The binder covers a patch of a Bradyrhizobium GGDEF domain-containing protein where a helix lies beside an exposed strand edge and the loop that follows it.

Target sequence: MAQTQAQIEELQASADTDFLLGIPNRRGFERELHRAIAYIKRYRASGALVVLDVDRLKPINDAFGHAAGDQVLKAIVAALLAQVRASDVVGRLGGDEFALLLWNLSETDARVKAAALEEAIDRLTFVFDGRTITAGASAGVSVLDTHSEAGRALEAADSAMYVRKALRRHEANS

Starting minibinder, 70 residues: QDPPMVSAPAVDDDGNPFFVIFPESVLERLESEPSVDVGLLRFFRDDDGRYAALDLDDGTILRLRDDIQR

Co-folded model of the target and the binder:
Amino acid sequence: MAQTQAQIEELQASADTDFLLGIPNRRGFERELHRAIAYIKRYRASGALVVLDVDRLKPINDAFGHAAGDQVLKAIVAALLAQVRASDVVGRLGGDEFALLLWNLSETDARVKAAALEEAIDRLTFVFDGRTITAGASAGVSVLDTHSEAGRALEAADSAMYVRKALRRHEANS
Amino acid sequence: QDPPMVSAPAVDDDGNPFFVIFPESVLERLESEPSVDVGLLRFFRDDDGRYAALDLDDGTILRLRDDIQR
Repeated sequence: MAQTQAQIEELQASADTDFLLGIPNRRGFERELHRAIAYIKRYRASGALVVLDVDRLKPINDAFGHAAGDQVLKAIVAALLAQVRASDVVGRLGGDEFALLLWNLSETDARVKAAALEEAIDRLTFVFDGRTITAGASAGVSVLDTHSEAGRALEAADSAMYVRKALRRHEANS
Repeated sequence: QDPPMVSAPAVDDDGNPFFVIFPESVLERLESEPSVDVGLLRFFRDDDGRYAALDLDDGTILRLRDDIQR
């Protein structure tokens, strides 16, 4: 009985966790986001959702293989975790897409943090086979309040991320 | 299919930070070989026993830190 309950709990945890990166996957992150919105509504807390897309991961995988790309992703996650508090959540929504749930900050502070997250990823320099590789990141913010809904908050952050991606592309060409 | 890879934080002589990505097998081979070449990088142990990589194209030495990420 106790062994079977522990096995069920382990299977549930692994279903909510990215096997490569050890952070919440989409399912685990969305569960945390639903919990966060319930908490914000009950206690009138503040938070922000950040959706972040990593640039140029596919070319790295194509040129150097998926095992090398996996090391790039691990370094990116370590950099994201270094930028947040223990109460914050970092999750992987898909291949090169990440989400962050940040507590106790204003809209202005959330946008400053999103820019800091982009800069932290931009500063990473990788060397593989003597070739220098950089990745980049584009982040979009959705402020969470008592009117927030998880799906719409994710859509808003995702849309803001795509706008940011377009702007970063434009700035690189200027 | 891909060989297992690891990464290590590293610095060059100017103090610029890098992450060096390389096959995990390099670590085992350096136990018995004085150096291991992977592409344009020559991996070796310096006089202090720390891992380093020489860029065979431009002569840059990247000195790896101990915290290798599997």

All structures and binding outcomes here are predicted, and none is measured.

The binder's second strand pairs with the backbone of target T125 and V127, while its first strand runs along the target helix around Q71. Mutations are always in the binder, and each trial is compared with the working design, the best one so far.

The first trial is G39N + L62N. Loop residue G39 grazes target D129, and L62, in the sixth strand, rests against target V127. The pair ranks far lower, and no reliable complex is predicted. Lost glycine flexibility or a lost hydrophobic contact could be responsible.

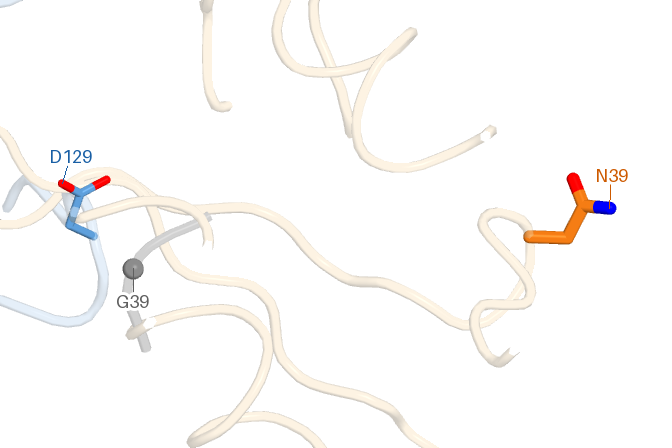
G39N near target D129, overlaid on the earlier pose, with the old residue gray, the new orange and the target blue. Here and below, any dashes link polar atoms that lie close in one sampled model; the discussion ignores those that don't recur across predictions.

V38P alters a third-strand residue that brushes target D129. It is predicted to diminish binding sharply, leaving the binder's placement uncertain. Proline lacks an amide hydrogen and restricts the backbone, so it probably distorts the strand.

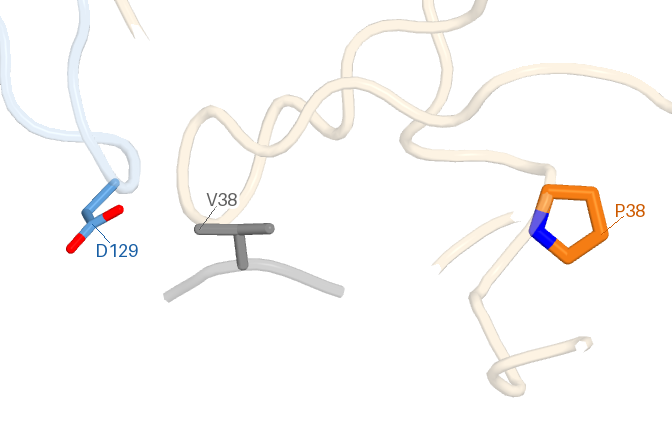
V38P beside target D129, overlaid on the earlier pose.

Next comes F19M + D55T. F19 sits in the pairing strand against target L124 and F126, while fifth-strand D55 just reaches target G130. The modelled interface improves, and both mutations are kept. M19 preserves the backbone pairing and contacts target A75 and F126, while T55 has no lasting contact. Flexible methionine may fit better between helix and strand, though neither mutation is isolated.

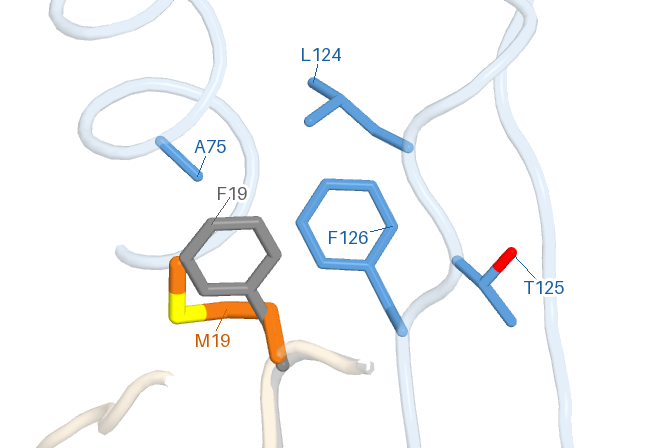
F19M among target A75, L124, T125 and F126.

D2Q + V6Y + I21V changes three sites. Loop residue D2 hydrogen-bonds to the backbone of target H66 and A67, first-strand V6 skims target Q71, and second-strand I21 nestles among target A68, Q71, F126 and F128. The result ranks much worse. Q2 keeps the hydrogen bonds and Y6 stays peripheral, but V21 loses target A68 and F126. Binder M5 and Q69 also lose target F128 and K74, respectively. An underfilled pocket is a plausible cause.

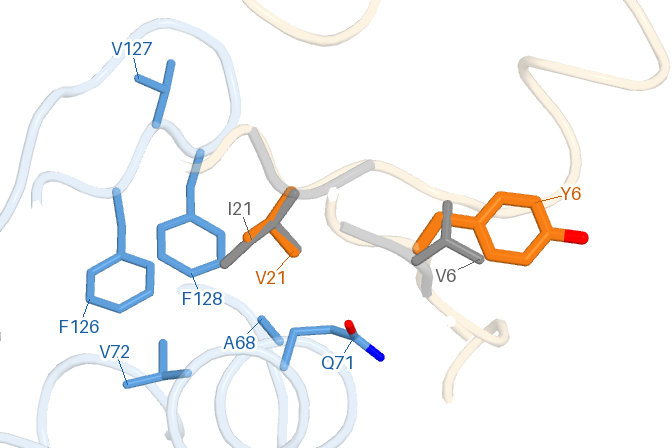
I21V and V6Y with target A68, Q71, F126 and F128.

I21K changes only the isoleucine in that pocket between target helix and strand. It is predicted to be severely damaging, and no dependable binding mode emerges. Burying a charge beside two phenylalanines is probably too costly.

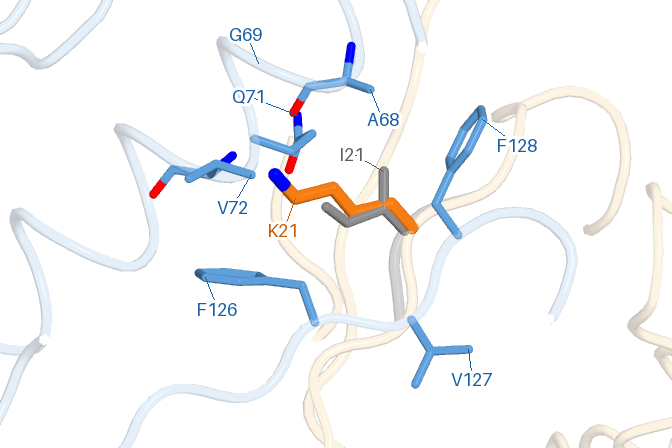
I21K overlaid on the earlier pose, near target A68, Q71, F126 and F128.

L62V shortens the leucine lying against target V127. This variant ranks lower. V62 makes no consistent target contact, suggesting that hydrophobic character is not enough without leucine's reach.

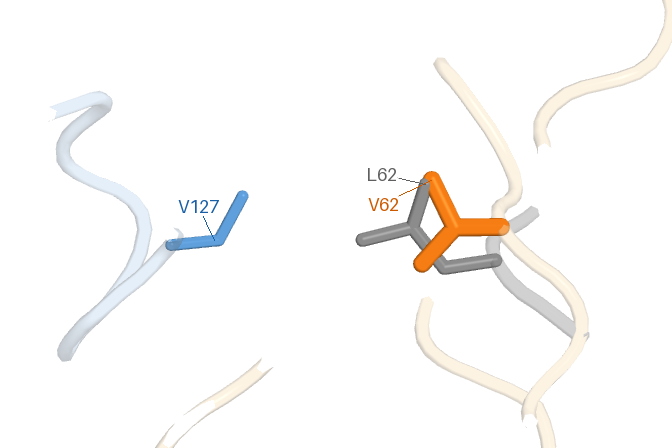
L62V and target V127.

F18I + V20R modifies the pairing strand, where F18 covers target T125 and V127 and V20 lightly meets target V127. Predicted binding falls steeply, with no convincing docked arrangement. Removing the aromatic ring or placing a charge by the target's valine could each explain it.

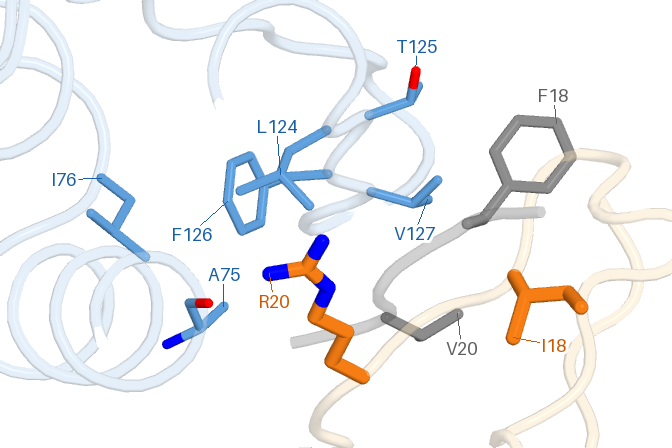
F18I and V20R overlaid on the earlier pose, along target T125, F126 and V127.

M19I replaces the methionine touching target A75 and F126. It is predicted to boost binding and joins the working design. I19 retains the backbone pairing and target F126 but gives up target A75, so added contact does not explain the gain. Isoleucine's preference for strands may steady the pairing.

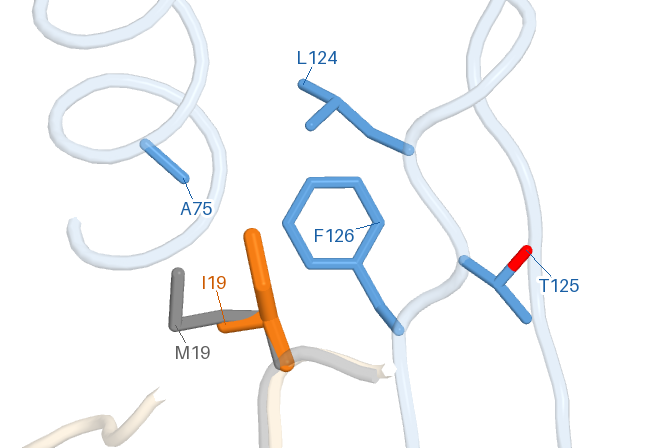
M19I with target A75, L124, T125 and F126.

In V38S + L40Q + L62I, V38 borders target D129, loop residue L40 bonds to it backbone to backbone, and L62 meets target V127. The modelled interface deteriorates. S38 and Q40 keep the old contacts, but neither I62 nor binder L41 holds target V127. Thinner hydrophobic cover on that valine may be the cost.

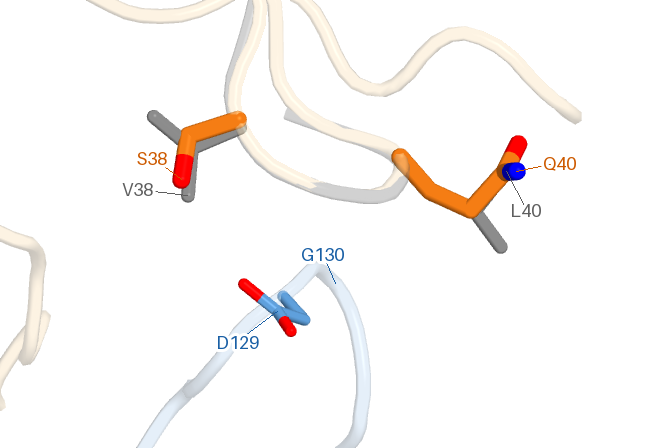
L40Q and V38S near target D129 and G130.

I19M + I21Y + L40H alters the contact of I19 with target F126, the pocket residue I21, and L40 at target D129. The combination ranks far worse and yields no trustworthy pose. Methionine has already been accommodated at position 19, so suspicion falls on a tyrosine too bulky for the pocket, although H40 may contribute.

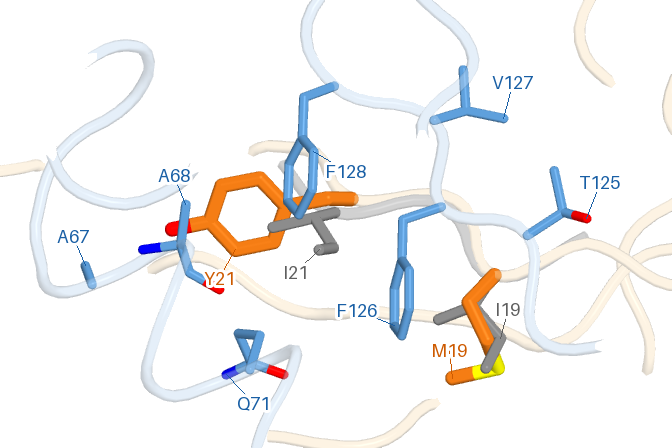
I21Y and I19M with target A68, Q71, F126 and F128.

S7A + I21G + L40I revisits the pocket and that loop, along with first-strand S7, which hydrogen-bonds to target Q71. It is predicted to be strongly damaging. A7 loses its hydrogen bonds, G21 keeps only its backbone bond to target V127, and binder L41 leaves that valine, though I40 gains target G130. Strand pairing apparently cannot make up for these losses.

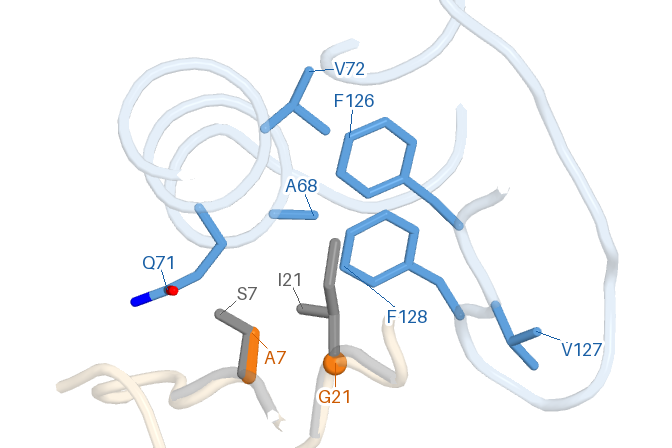
I21G and S7A with target A68, Q71, F126 and F128.

Y51L changes a fifth-strand residue with no stable target contact. The design ranks worse. L51 also stays clear of the target, yet binder L40 loses its bond to target D129 and binder L62 loses target V127. The tyrosine may support the fold that positions them.

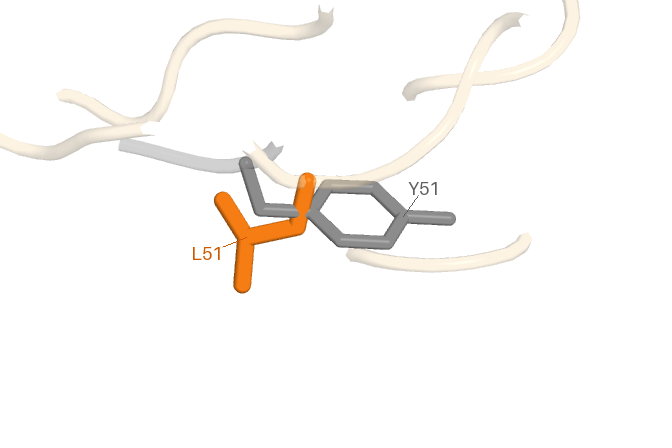
Y51L, with no target residue close enough to draw.

D2E lengthens the acidic residue at the start of the target helix, by G65, H66 and A67. It is predicted to be tolerated, ranking about the same, and is not adopted. E2 keeps both hydrogen bonds while its packing shifts from target A67 to H66. Either carboxylate seems able to cap the helix.

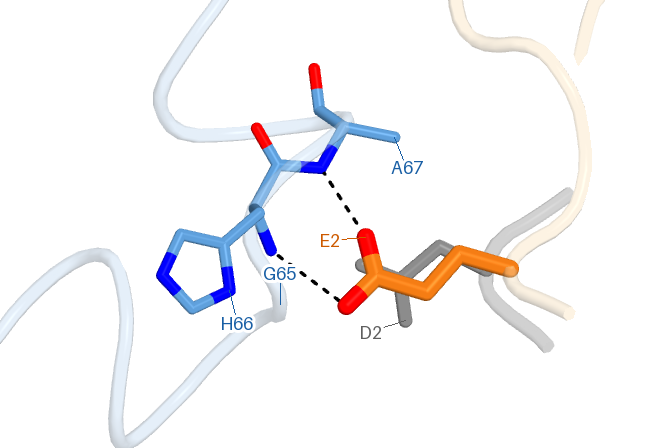
D2E at target G65, H66 and A67.

D2E + L54Q + T55F combines that mutation with changes to two fifth-strand residues that lack persistent target contacts. This design ranks higher, and all three are carried forward. E2 behaves as before, Q54 stays off the target, and F55 now lies against target V127 and G130. Since D2E alone is neutral, the new aromatic contact is the likeliest explanation, but it is not separated from L54Q.

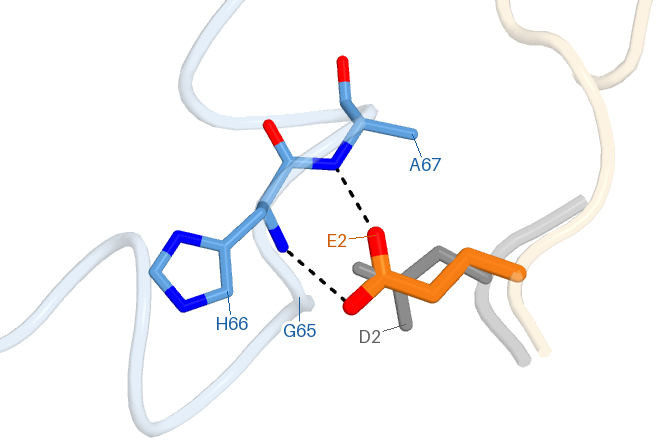
D2E in the triple mutant, beside target G65, H66 and A67.

S7D + R70F replaces the serine bonded to target Q71 and the binder's terminal arginine, whose backbone bonds to target Q71 and K74. The modelled interface deteriorates markedly. D7 only grazes target Q71 and A75, F70 disengages, and binder Q69 loses target K74. Either mutation could have unsettled this polar network.

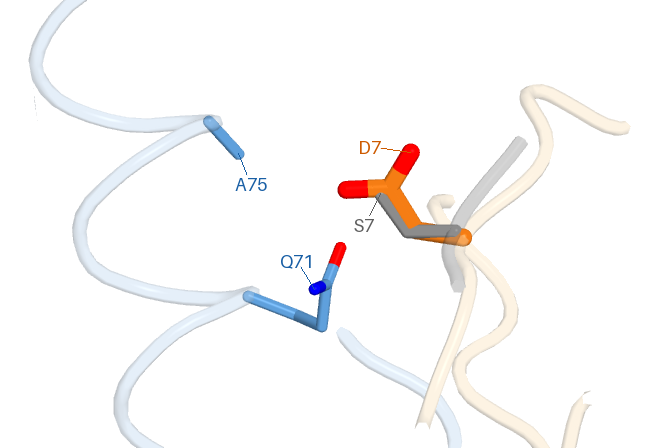
S7D near target Q71 and A75.

In M5V + V38H + L62N, first-strand M5 spans target A67 and F128, while V38 and L62 lightly touch target D129 and V127, respectively. The set is predicted to diminish binding greatly. H38 gains target F128 and a hydrogen bond to target D129, but V5 no longer reaches target F128, and neither N62 nor binder L41 holds target V127. The hydrophobic losses appear to outweigh the additions.

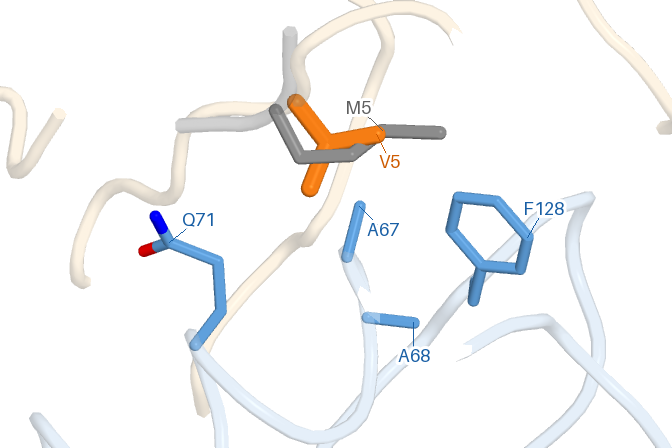
M5V with target A67, A68, Q71 and F128.

P17L + I21L + G39A changes second-strand P17 at the fringe of target T125, the pocket isoleucine, and G39 beside target D129. It ranks much lower, and the binder cannot be placed with confidence. Leucine's different branching may suit the pocket poorly, but replacing proline and glycine also changes backbone preferences, so the cause is unresolved.

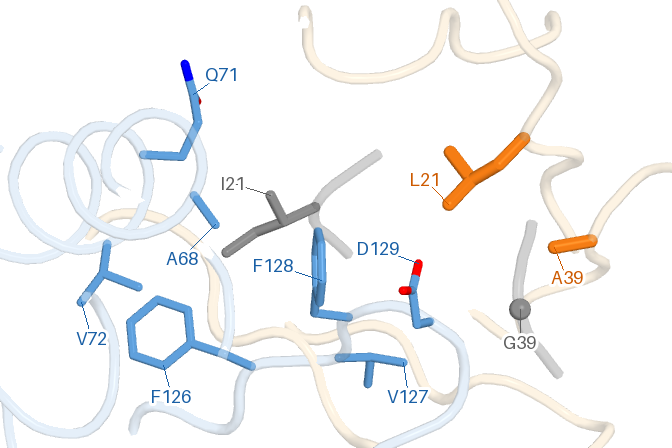
I21L and G39A overlaid on the earlier pose, with target Q71, F126, F128 and D129.

The best design overall carries D2E + F19I + L54Q + D55F relative to the start. It ranks far higher than the starting design, and its interface is confidently predicted.

Final sequence: QEPPMVSAPAVDDDGNPFIVIFPESVLERLESEPSVDVGLLRFFRDDDGRYAAQFLDDGTILRLRDDIQR

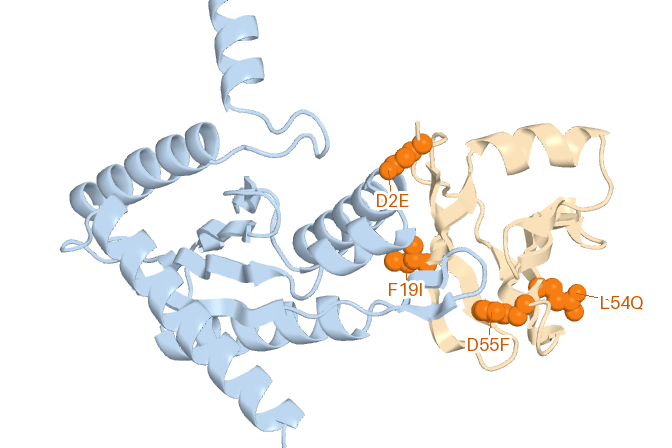
The final complex, with the target pale blue, the binder pale orange and side chains that differ from the start as orange spheres.

The predictions favor a binder strand paired with target T125 and V127, with hydrophobic side chains on both faces. At binder position 19, isoleucine ranks above methionine. At position 21, isoleucine fills the pocket formed by target A68, Q71, F126 and F128, and every variant that replaces it ranks far lower, though only lysine is tested alone. Target V127 is best covered by sizeable nonpolar groups, here binder F18, L41 and F55, with L62 nearby.

Along the target helix, the favored design has an acidic cap at binder position 2, M5 reaching target F128, S7 bonding to target Q71, and the binder's tail against target K74. The backbone bond from binder L40 to target D129 is worth preserving, as is binder Y51, which seems to support it indirectly. The predictions argue against charge or a change of shape at binder position 21, proline at 38, and shorter or polar residues at 62.